# Designing a minibinder for a DUF2203 domain

A protein surface that mixes oily and charged side chains poses a double problem: a binder must shield the oily groups from water without leaving any buried charge unpaired. Here that surface belongs to a DUF2203 domain-containing protein from a Halobacteriovoraceae bacterium. None of these binders has been made or assayed, and every structure and binding effect is a prediction.

The target sequence: MSNEAEVKTLNIFKIDENRSFTESEAYNLVNMLHIVTTKAKNKINSYSGQTQFHSRNPKEAEIYQAKLNEEIQKWSEKTRRLGAIPLSLYKVKIMAKEGGFFTWEFPSSELEWRP

The starting 94-residue minibinder: EEEEEEESEERKEIVKIILELIQELFLNGNIRLLRRLKRIVRKAIKRYMKNINVDDDDEVDFIADLFWLYQAISIAIEILEEEEEEEEEEEEED

Computed backbone of the complex, before any changes:
Amino acid sequence: MSNEAEVKTLNIFKIDENRSFTESEAYNLVNMLHIVTTKAKNKINSYSGQTQFHSRNPKEAEIYQAKLNEEIQKWSEKTRRLGAIPLSLYKVKIMAKEGGFFTWEFPSSELEWRP
Amino acid sequence: EEEEEEESEERKEIVKIILELIQELFLNGNIRLLRRLKRIVRKAIKRYMKNINVDDDDEVDFIADLFWLYQAISIAIEILEEEEEEEEEEEEED
Repeated sequence: MSNEAEVKTLNIFKIDENRSFTESEAYNLVNMLHIVTTKAKNKINSYSGQTQFHSRNPKEAEIYQAKLNEEIQKWSEKTRRLGAIPLSLYKVKIMAKEGGFFTWEFPSSELEWRP
Repeated sequence: EEEEEEESEERKEIVKIILELIQELFLNGNIRLLRRLKRIVRKAIKRYMKNINVDDDDEVDFIADLFWLYQAISIAIEILEEEEEEEEEEEEED
């Protein structure tokens, strides 16, 4: 009895590693990913442009490169918190409950299922 | 600046309270209240997404946390439903 309760409790908080989605849930996830990725893309583009603008000023370019890397990391962390797996910047894998996985790439509104 | 930090702390506290409620309902096997909580969280997600300021990191983070909670509730329900099916099969063997 107590061992089953401990396993039940641990299972709810350990499921992040094996999280899977129905097609309907995956489209809801894409809606949220679109919001998160739009914001990240705006900041990343801005910092990337500043890095390039300061290419002859190593200290200034380094500052904007660090901000760029931080935004990429934030996007990756938020994407994982939502349950998707980043494949590359703005592209993710979403494990499918029925098997296989979906892929999504910003700014698409569509999922591609790989059974 | 102080008002923004207070709103961010309130959002984080709300997420913490909902997570603790999910855990309590899961431990008690209360599928009915988990389903109700799932509907409440879904409605909250839709409301906040409709009015979201995409330039506000705290608002985006809050919606991401709510979606995570929504999925956690779904997983909790799935586990409890699977346990009920296993118990029914054991009773049939007796």

Each mutant is built on and compared with the baseline, the best design so far. The first baseline is the starting design, which has no reliably modelled position on the target.

## p.Asp65Ser

What happens when an acid in the binder's third helix becomes a small, neutral serine? The mutation is expected to hurt. Neither version docks convincingly, so no contact explains the difference.

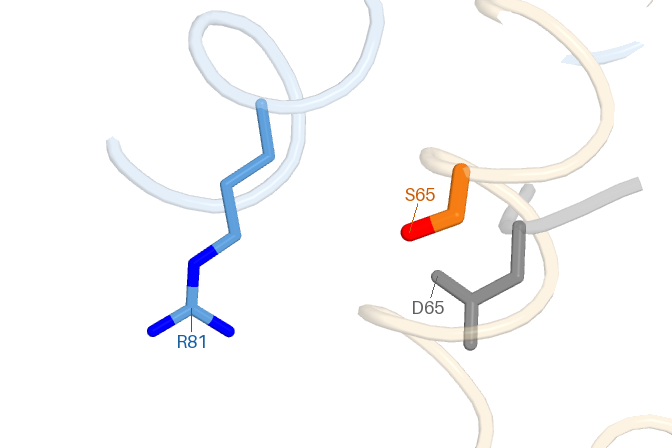
The p.Asp65Ser site near target Arg81, with the old side chain in gray, the new one in orange and the target in blue. Only one of the repeated predictions is pictured each time, with dashes for its possible hydrogen bonds; the text follows the consensus of the predictions, so the two can differ.

## p.Asp55Leu/p.Gln71Pro/p.Glu83Asp

How does the binder respond to a loop leucine, with proline and a shorter acid in helix 3? This mutant is a poorer predicted binder, and its placement stays uncertain. Proline lacks the backbone NH that a helix needs, a possible liability, but its effect is not isolated.

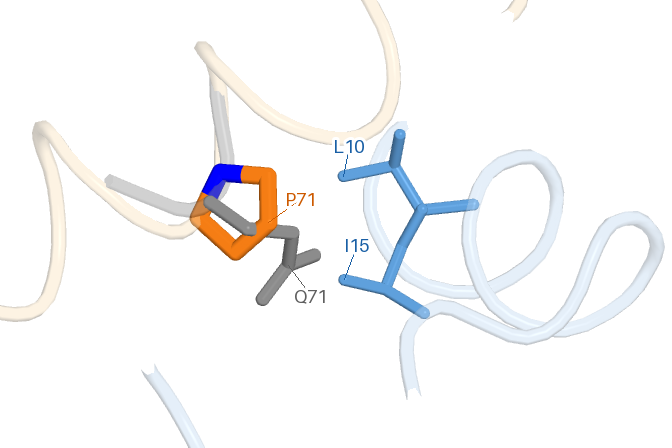
A view of p.Gln71Pro with target Leu10 and Ile15, the old binder laid onto the new pose.

## p.Met49Tyr/p.Gln71Asp/p.Ser74His

What about rings in helices 2 and 3, together with an acid at binder position 71? The combination is computed to be unfavorable. With no dependable pose, the effects of bulk and charge cannot be traced.

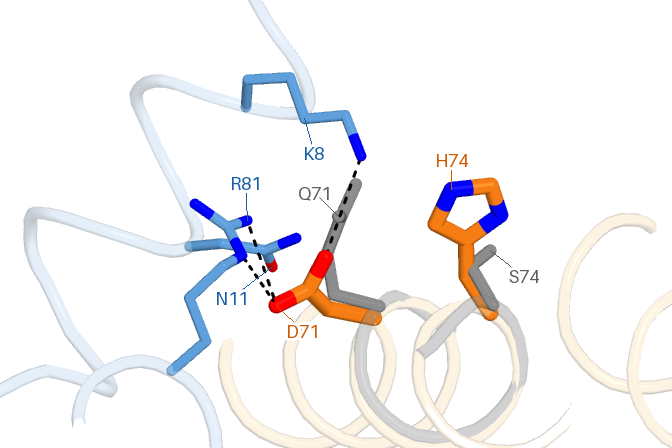
The p.Gln71Asp/p.Ser74His sites with target Lys8, Asn11 and Arg81, the old binder superposed on the new pose.

## p.Ile52Phe/p.Gln71Leu

Does extra hydrophobic surface in a loop and in helix 3 matter? The pair is expected to hurt. Oily groups generally pay off when they fit against a partner, and no trustworthy fit emerges here.

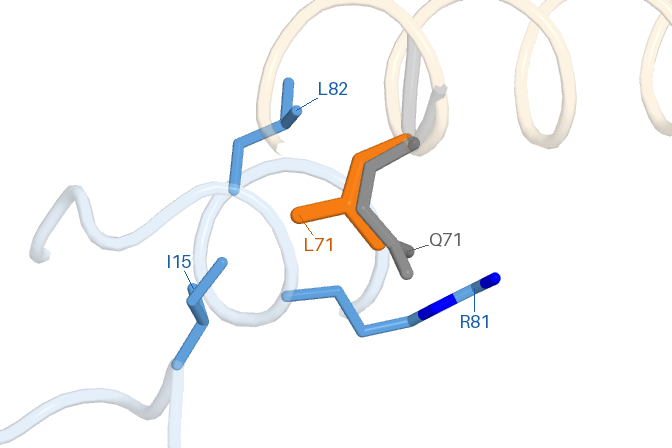
A view of p.Gln71Leu with target Ile15, Arg81 and Leu82, the old binder laid onto the new pose.

## p.Ala76Val/p.Glu83Asp

What do two modest changes in helix 3 do? They give a poorer predicted binder, again without a settled pose. Both new residues favor helices less than the old ones, which might contribute.

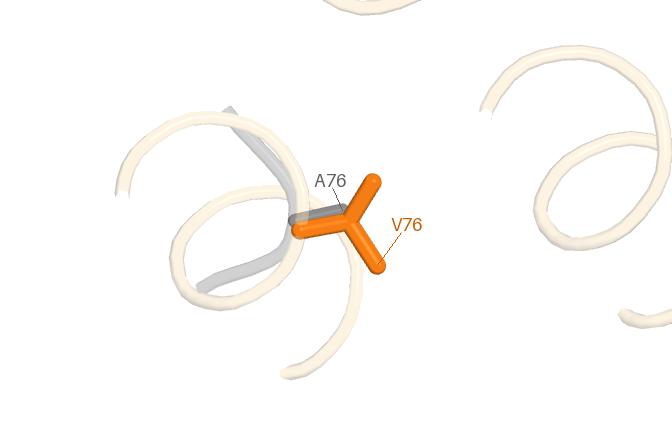
The p.Ala76Val site, with the old binder superposed on the new pose and no target residue close enough to draw.

## p.Asp56Glu/p.Asp65Leu

And if a loop acid is lengthened while one in helix 3 turns hydrophobic? Predicted binding is about the same. No clear interface appears, and the starting design remains the baseline.

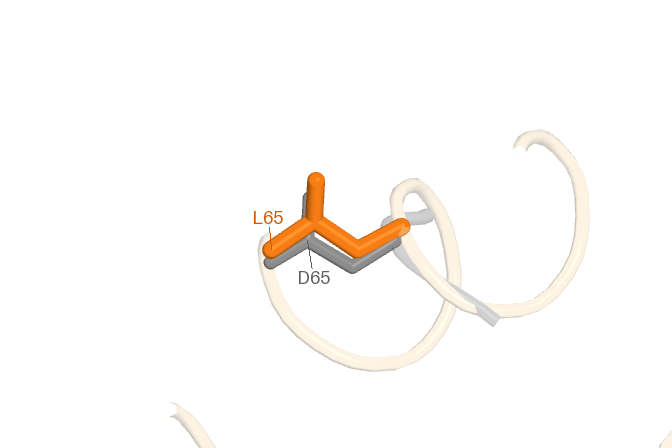
The p.Asp65Leu site, with the old binder laid onto the new pose and no target residue within drawing range.

## p.Asp61Trp

What follows from trading an acid in helix 3 for a large aromatic ring? The swap is computed to be unfavorable. The binder's position is doubtful with either residue, leaving the cause open.

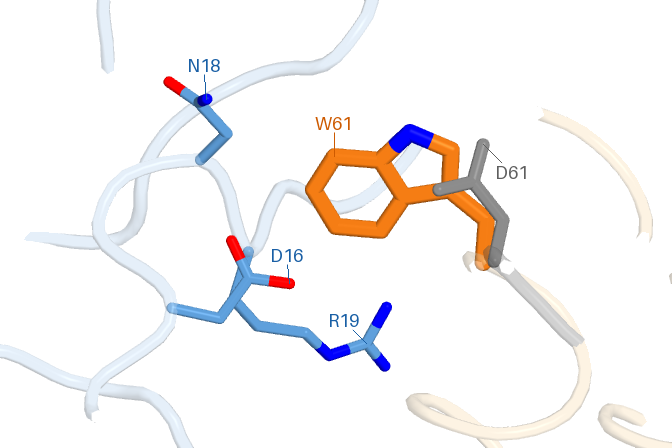
A view of p.Asp61Trp with target Asp16, Asn18 and Arg19, the old binder superposed on the new pose.

## p.Ala72Lys

How does a long, positive side chain fare in place of an alanine in helix 3? This mutant is a far better predicted binder and becomes the baseline. A well-defined pose appears, in which binder Lys72 forms a hydrogen bond to the backbone of target Ile12, lies against Phe13 and makes a salt bridge with Asp16.

Lysine plausibly suits this mixed loop because its hydrocarbon stem can cover a ring while its charged tip reaches polar partners. Alanine is too short for either job.

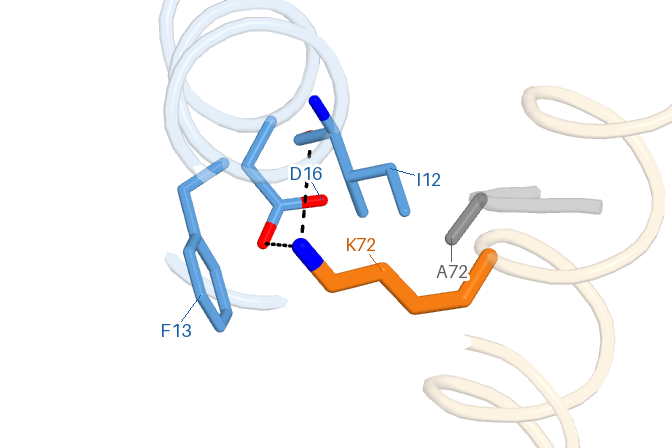
The p.Ala72Lys site beside target Ile12, Phe13 and Asp16.

## p.Asp61Ser/p.Ile63Val/p.Trp68Arg

What if helix 3 loses an acid, shortens an isoleucine and exchanges tryptophan for arginine? These mutations are expected to hurt greatly, and the defined pose disappears. In the baseline, binder Asp61 pairs with target Lys39 and Lys78, and binder Ile63 rests on target Met32. Binder Trp68 packs against target Phe13 and Arg81 and hydrogen-bonds to Asp16.

Serine cannot make salt bridges, valine has less reach, and arginine brings positive charge toward target Arg81. Any of these could contribute.

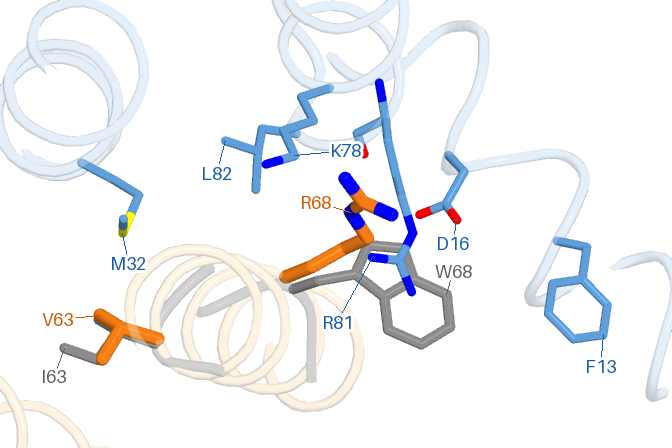
The p.Ile63Val/p.Trp68Arg sites with target Phe13, Asp16, Met32 and Arg81, the mutant laid onto the earlier pose.

## p.Met49Ile

Does branching matter at this position in helix 2? The mutation is computed to be roughly neutral and is not kept. Methionine and isoleucine both touch target Ile35, suggesting that either provides the necessary oily surface. Binder Lys72 loses its hydrogen bond to the target Ile12 backbone with no evident net cost.

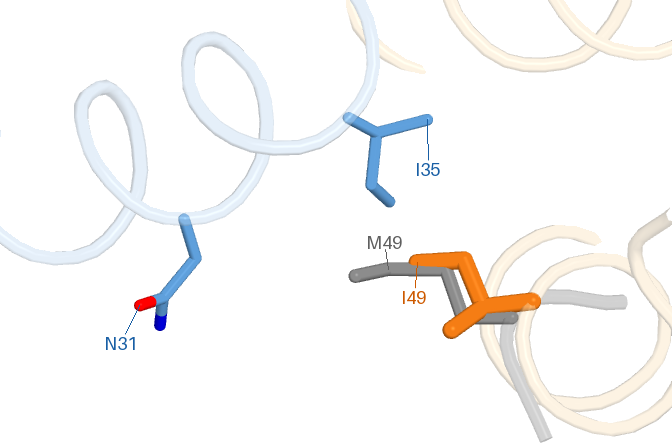
The p.Met49Ile site beside target Asn31 and Ile35.

## p.Leu27Glu/p.Trp68Glu

How do glutamates compare with hydrophobic residues in helices 1 and 3? The result is a poorer predicted binder. Binder position 27 only grazes the target, at Lys8 before and Thr9 after. Binder Glu68 forms salt bridges with target Arg19 and Arg81, but gives up tryptophan's contacts with Phe13 and Asp16.

Other contacts shift too. Binder Asp61 trades target Lys39 for Arg81, and binder Gln71 gains a hydrogen bond to target Arg19, while Gln71 and Lys72 lose their bonds to the target backbone. The new charge pairs apparently fail to repay the lost packing and hydrogen bonds.

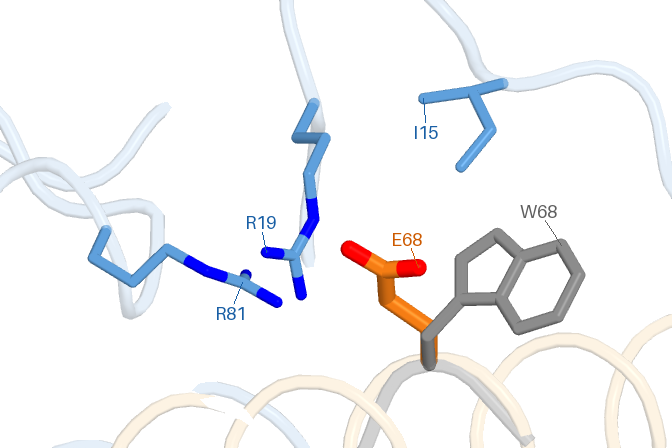
A view of p.Trp68Glu with target Ile15, Arg19 and Arg81, the old binder laid onto the new pose.

## p.Val54Glu/p.Asp65Trp

What happens when a loop gains an acid and helix 3 exchanges one for tryptophan? The pair is computed to be strongly unfavorable, leaving no credible pose. Binder Val54 loses its packing on target Thr38, and binder Asp65 its salt bridge with target Arg81. Charge at a packing position and loss of an ion pair are both plausible causes.

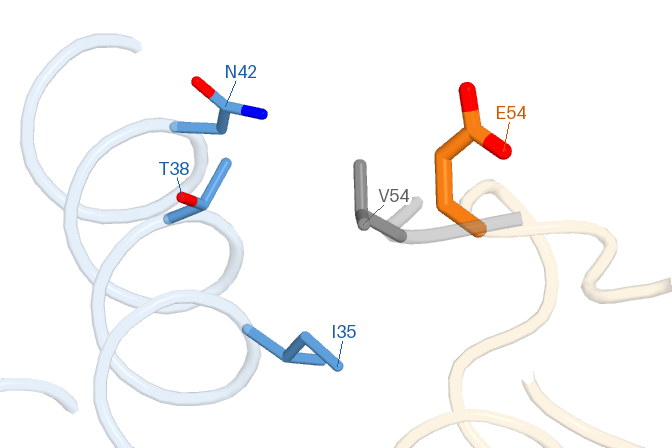
The p.Val54Glu site with target Ile35, Thr38 and Asn42, the mutant superposed on the earlier pose.

## p.Phe67Arg/p.Ile75Met

What comes of placing arginine and methionine at two hydrophobic positions in helix 3? This mutant is a much poorer predicted binder and no longer docks reliably. In the baseline, binder Phe67 covers target Asn28, Leu29 and Met32, while binder Ile75 meets target Ile15 and Arg19. Putting a charge against leucine and methionine seems the likelier problem, although the mutations are not separated.

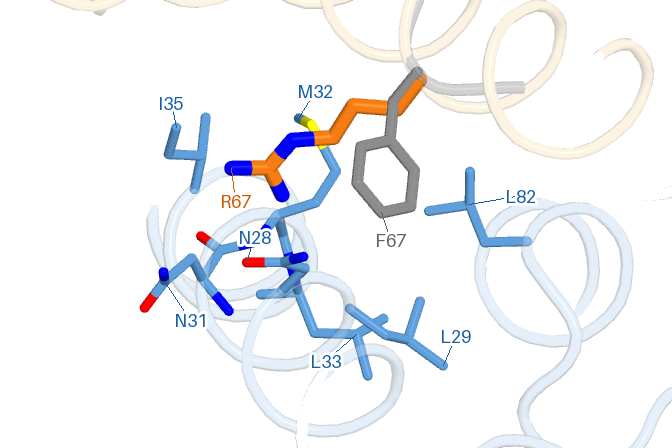
The p.Phe67Arg site with target Asn28, Leu29, Met32 and Leu82, the mutant laid onto the earlier pose.

## p.Phe26Val/p.Gln71Asn

What is the effect of smaller side chains in helices 1 and 3? Together they are expected to help greatly, and both enter the baseline. Binder Val26 touches target Lys8 and Ile12, as phenylalanine did. Binder Asn71 keeps glutamine's packing on target Arg19 and its hydrogen bond to the Leu82 backbone, and adds a hydrogen bond to Arg19.

Elsewhere, binder Met49 reaches target Met32, and binder Val54 moves from target Thr38 to Ile35, its backbone bonding to Lys39. Salt bridges from binder Asp57 to target Lys43 and from binder Asp61 to target Lys39 are lost. The smaller residues may let the binder seat more snugly, but neither earns the credit alone.

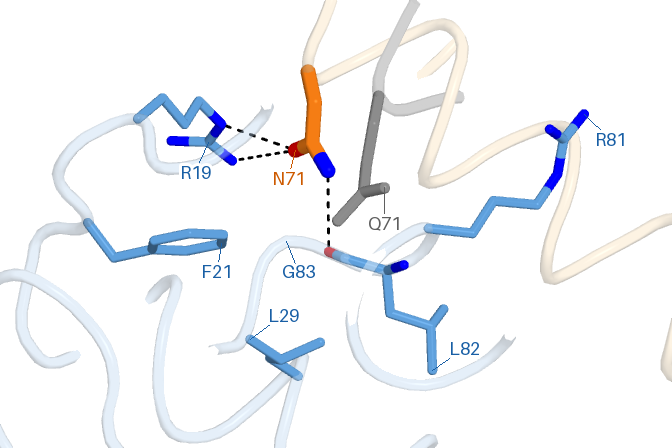
The p.Gln71Asn site among target Arg19, Phe21, Arg81, Leu82 and Gly83.

## p.Val54Asn/p.Asn71Asp/p.Ala76Ile

How does a polar loop residue combine with an acid and a bulkier side chain in helix 3? The set is computed to be highly unfavorable, and the pose becomes uncertain. Before the change, binder Val54 packs on target Ile35, binder Ala76 just brushes target Ile12, and binder Asn71 bonds to target Arg19 and the Leu82 backbone.

Aspartate could pair with arginine, but cannot donate a side-chain hydrogen bond to a backbone carbonyl. Weaker packing at binder position 54 or crowding at 76 could also be responsible.

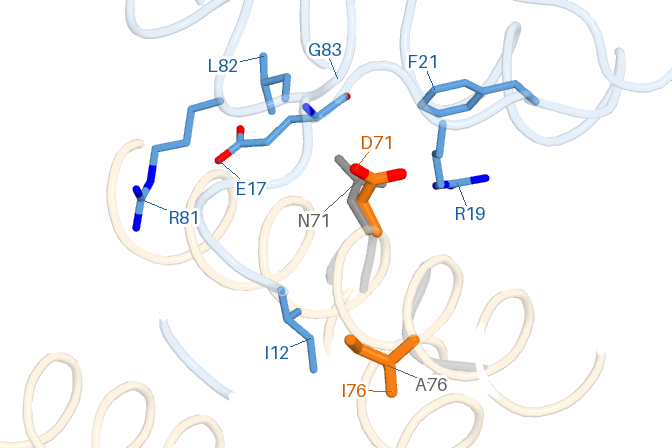
The p.Asn71Asp/p.Ala76Ile sites with target Ile12, Arg19 and Leu82, the mutant superposed on the earlier pose.

## p.Glu6Ile/p.Leu19Lys/p.Ala64Val

What do two polarity swaps in helix 1 and a larger residue in helix 3 do? They make a better predicted binder, and all are kept. Binder position 6 has no lasting target contact in either form, and binder Lys19 lies against target Phe13 as leucine did. Whereas binder Ala64 scarcely reaches target Met32 and Leu82, Val64 packs against Lys78, Arg81 and Leu82.

Valine may fill spare room, though its contribution is not isolated. Helix 1 also adjusts: binder Ile22 gains target Phe13, binder Gln23 moves from target Thr9 to Asn11, and packing on target Ala5 and Lys8 is lost.

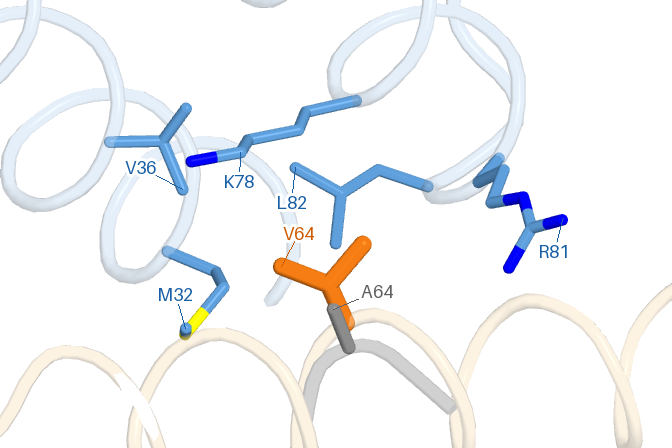
The p.Ala64Val site among target Met32, Val36, Lys78, Arg81 and Leu82.

## The resulting design

The overall best design carries p.Glu6Ile/p.Leu19Lys/p.Phe26Val/p.Ala64Val/p.Gln71Asn/p.Ala72Lys. It is a far better predicted binder than the start, with a confidently modelled interface.

Its sequence: EEEEEIESEERKEIVKIIKELIQELVLNGNIRLLRRLKRIVRKAIKRYMKNINVDDDDEVDFIVDLFWLYNKISIAIEILEEEEEEEEEEEEED

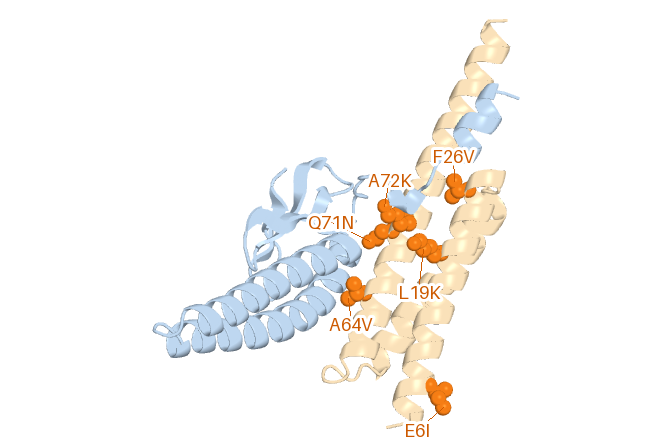
The whole final complex, with the target in pale blue, the binder in pale orange and side chains that differ from the start as orange spheres.

## What this target wants

The predictions favor a binder whose third helix carries most of the interface. The clearest single gain is binder Lys72, which in the final model packs on target Ile12 and Phe13 and bonds to the backbone of Ile12 and Ile15, although its Asp16 salt bridge is gone. Binder position 71 appears to suit a short, neutral amide that links target Arg19 to the backbone of Arg81 and Leu82.

The models also favor hydrophobic cover: binder Phe67 on target Leu29, Met32 and Leu82, binder Trp68 on target Phe13 and Arg81, and binder Val64 beside target Leu82. Binder Met49, Ile52, Val54 and Ile63 cover the patch around target Met32 and Ile35, while binder Val26 meets target Leu10. Binder Asp57, Asp61 and Asp65 supply acids for target Lys39, Lys43, Lys78 and Arg81.

The predictions disfavor charges at binder positions 67 and 68, polar residues at 54, aspartate at 71 and removal of the acids at 61 and 65 from the docked binder. These warnings come from combined mutations, so each remains tentative.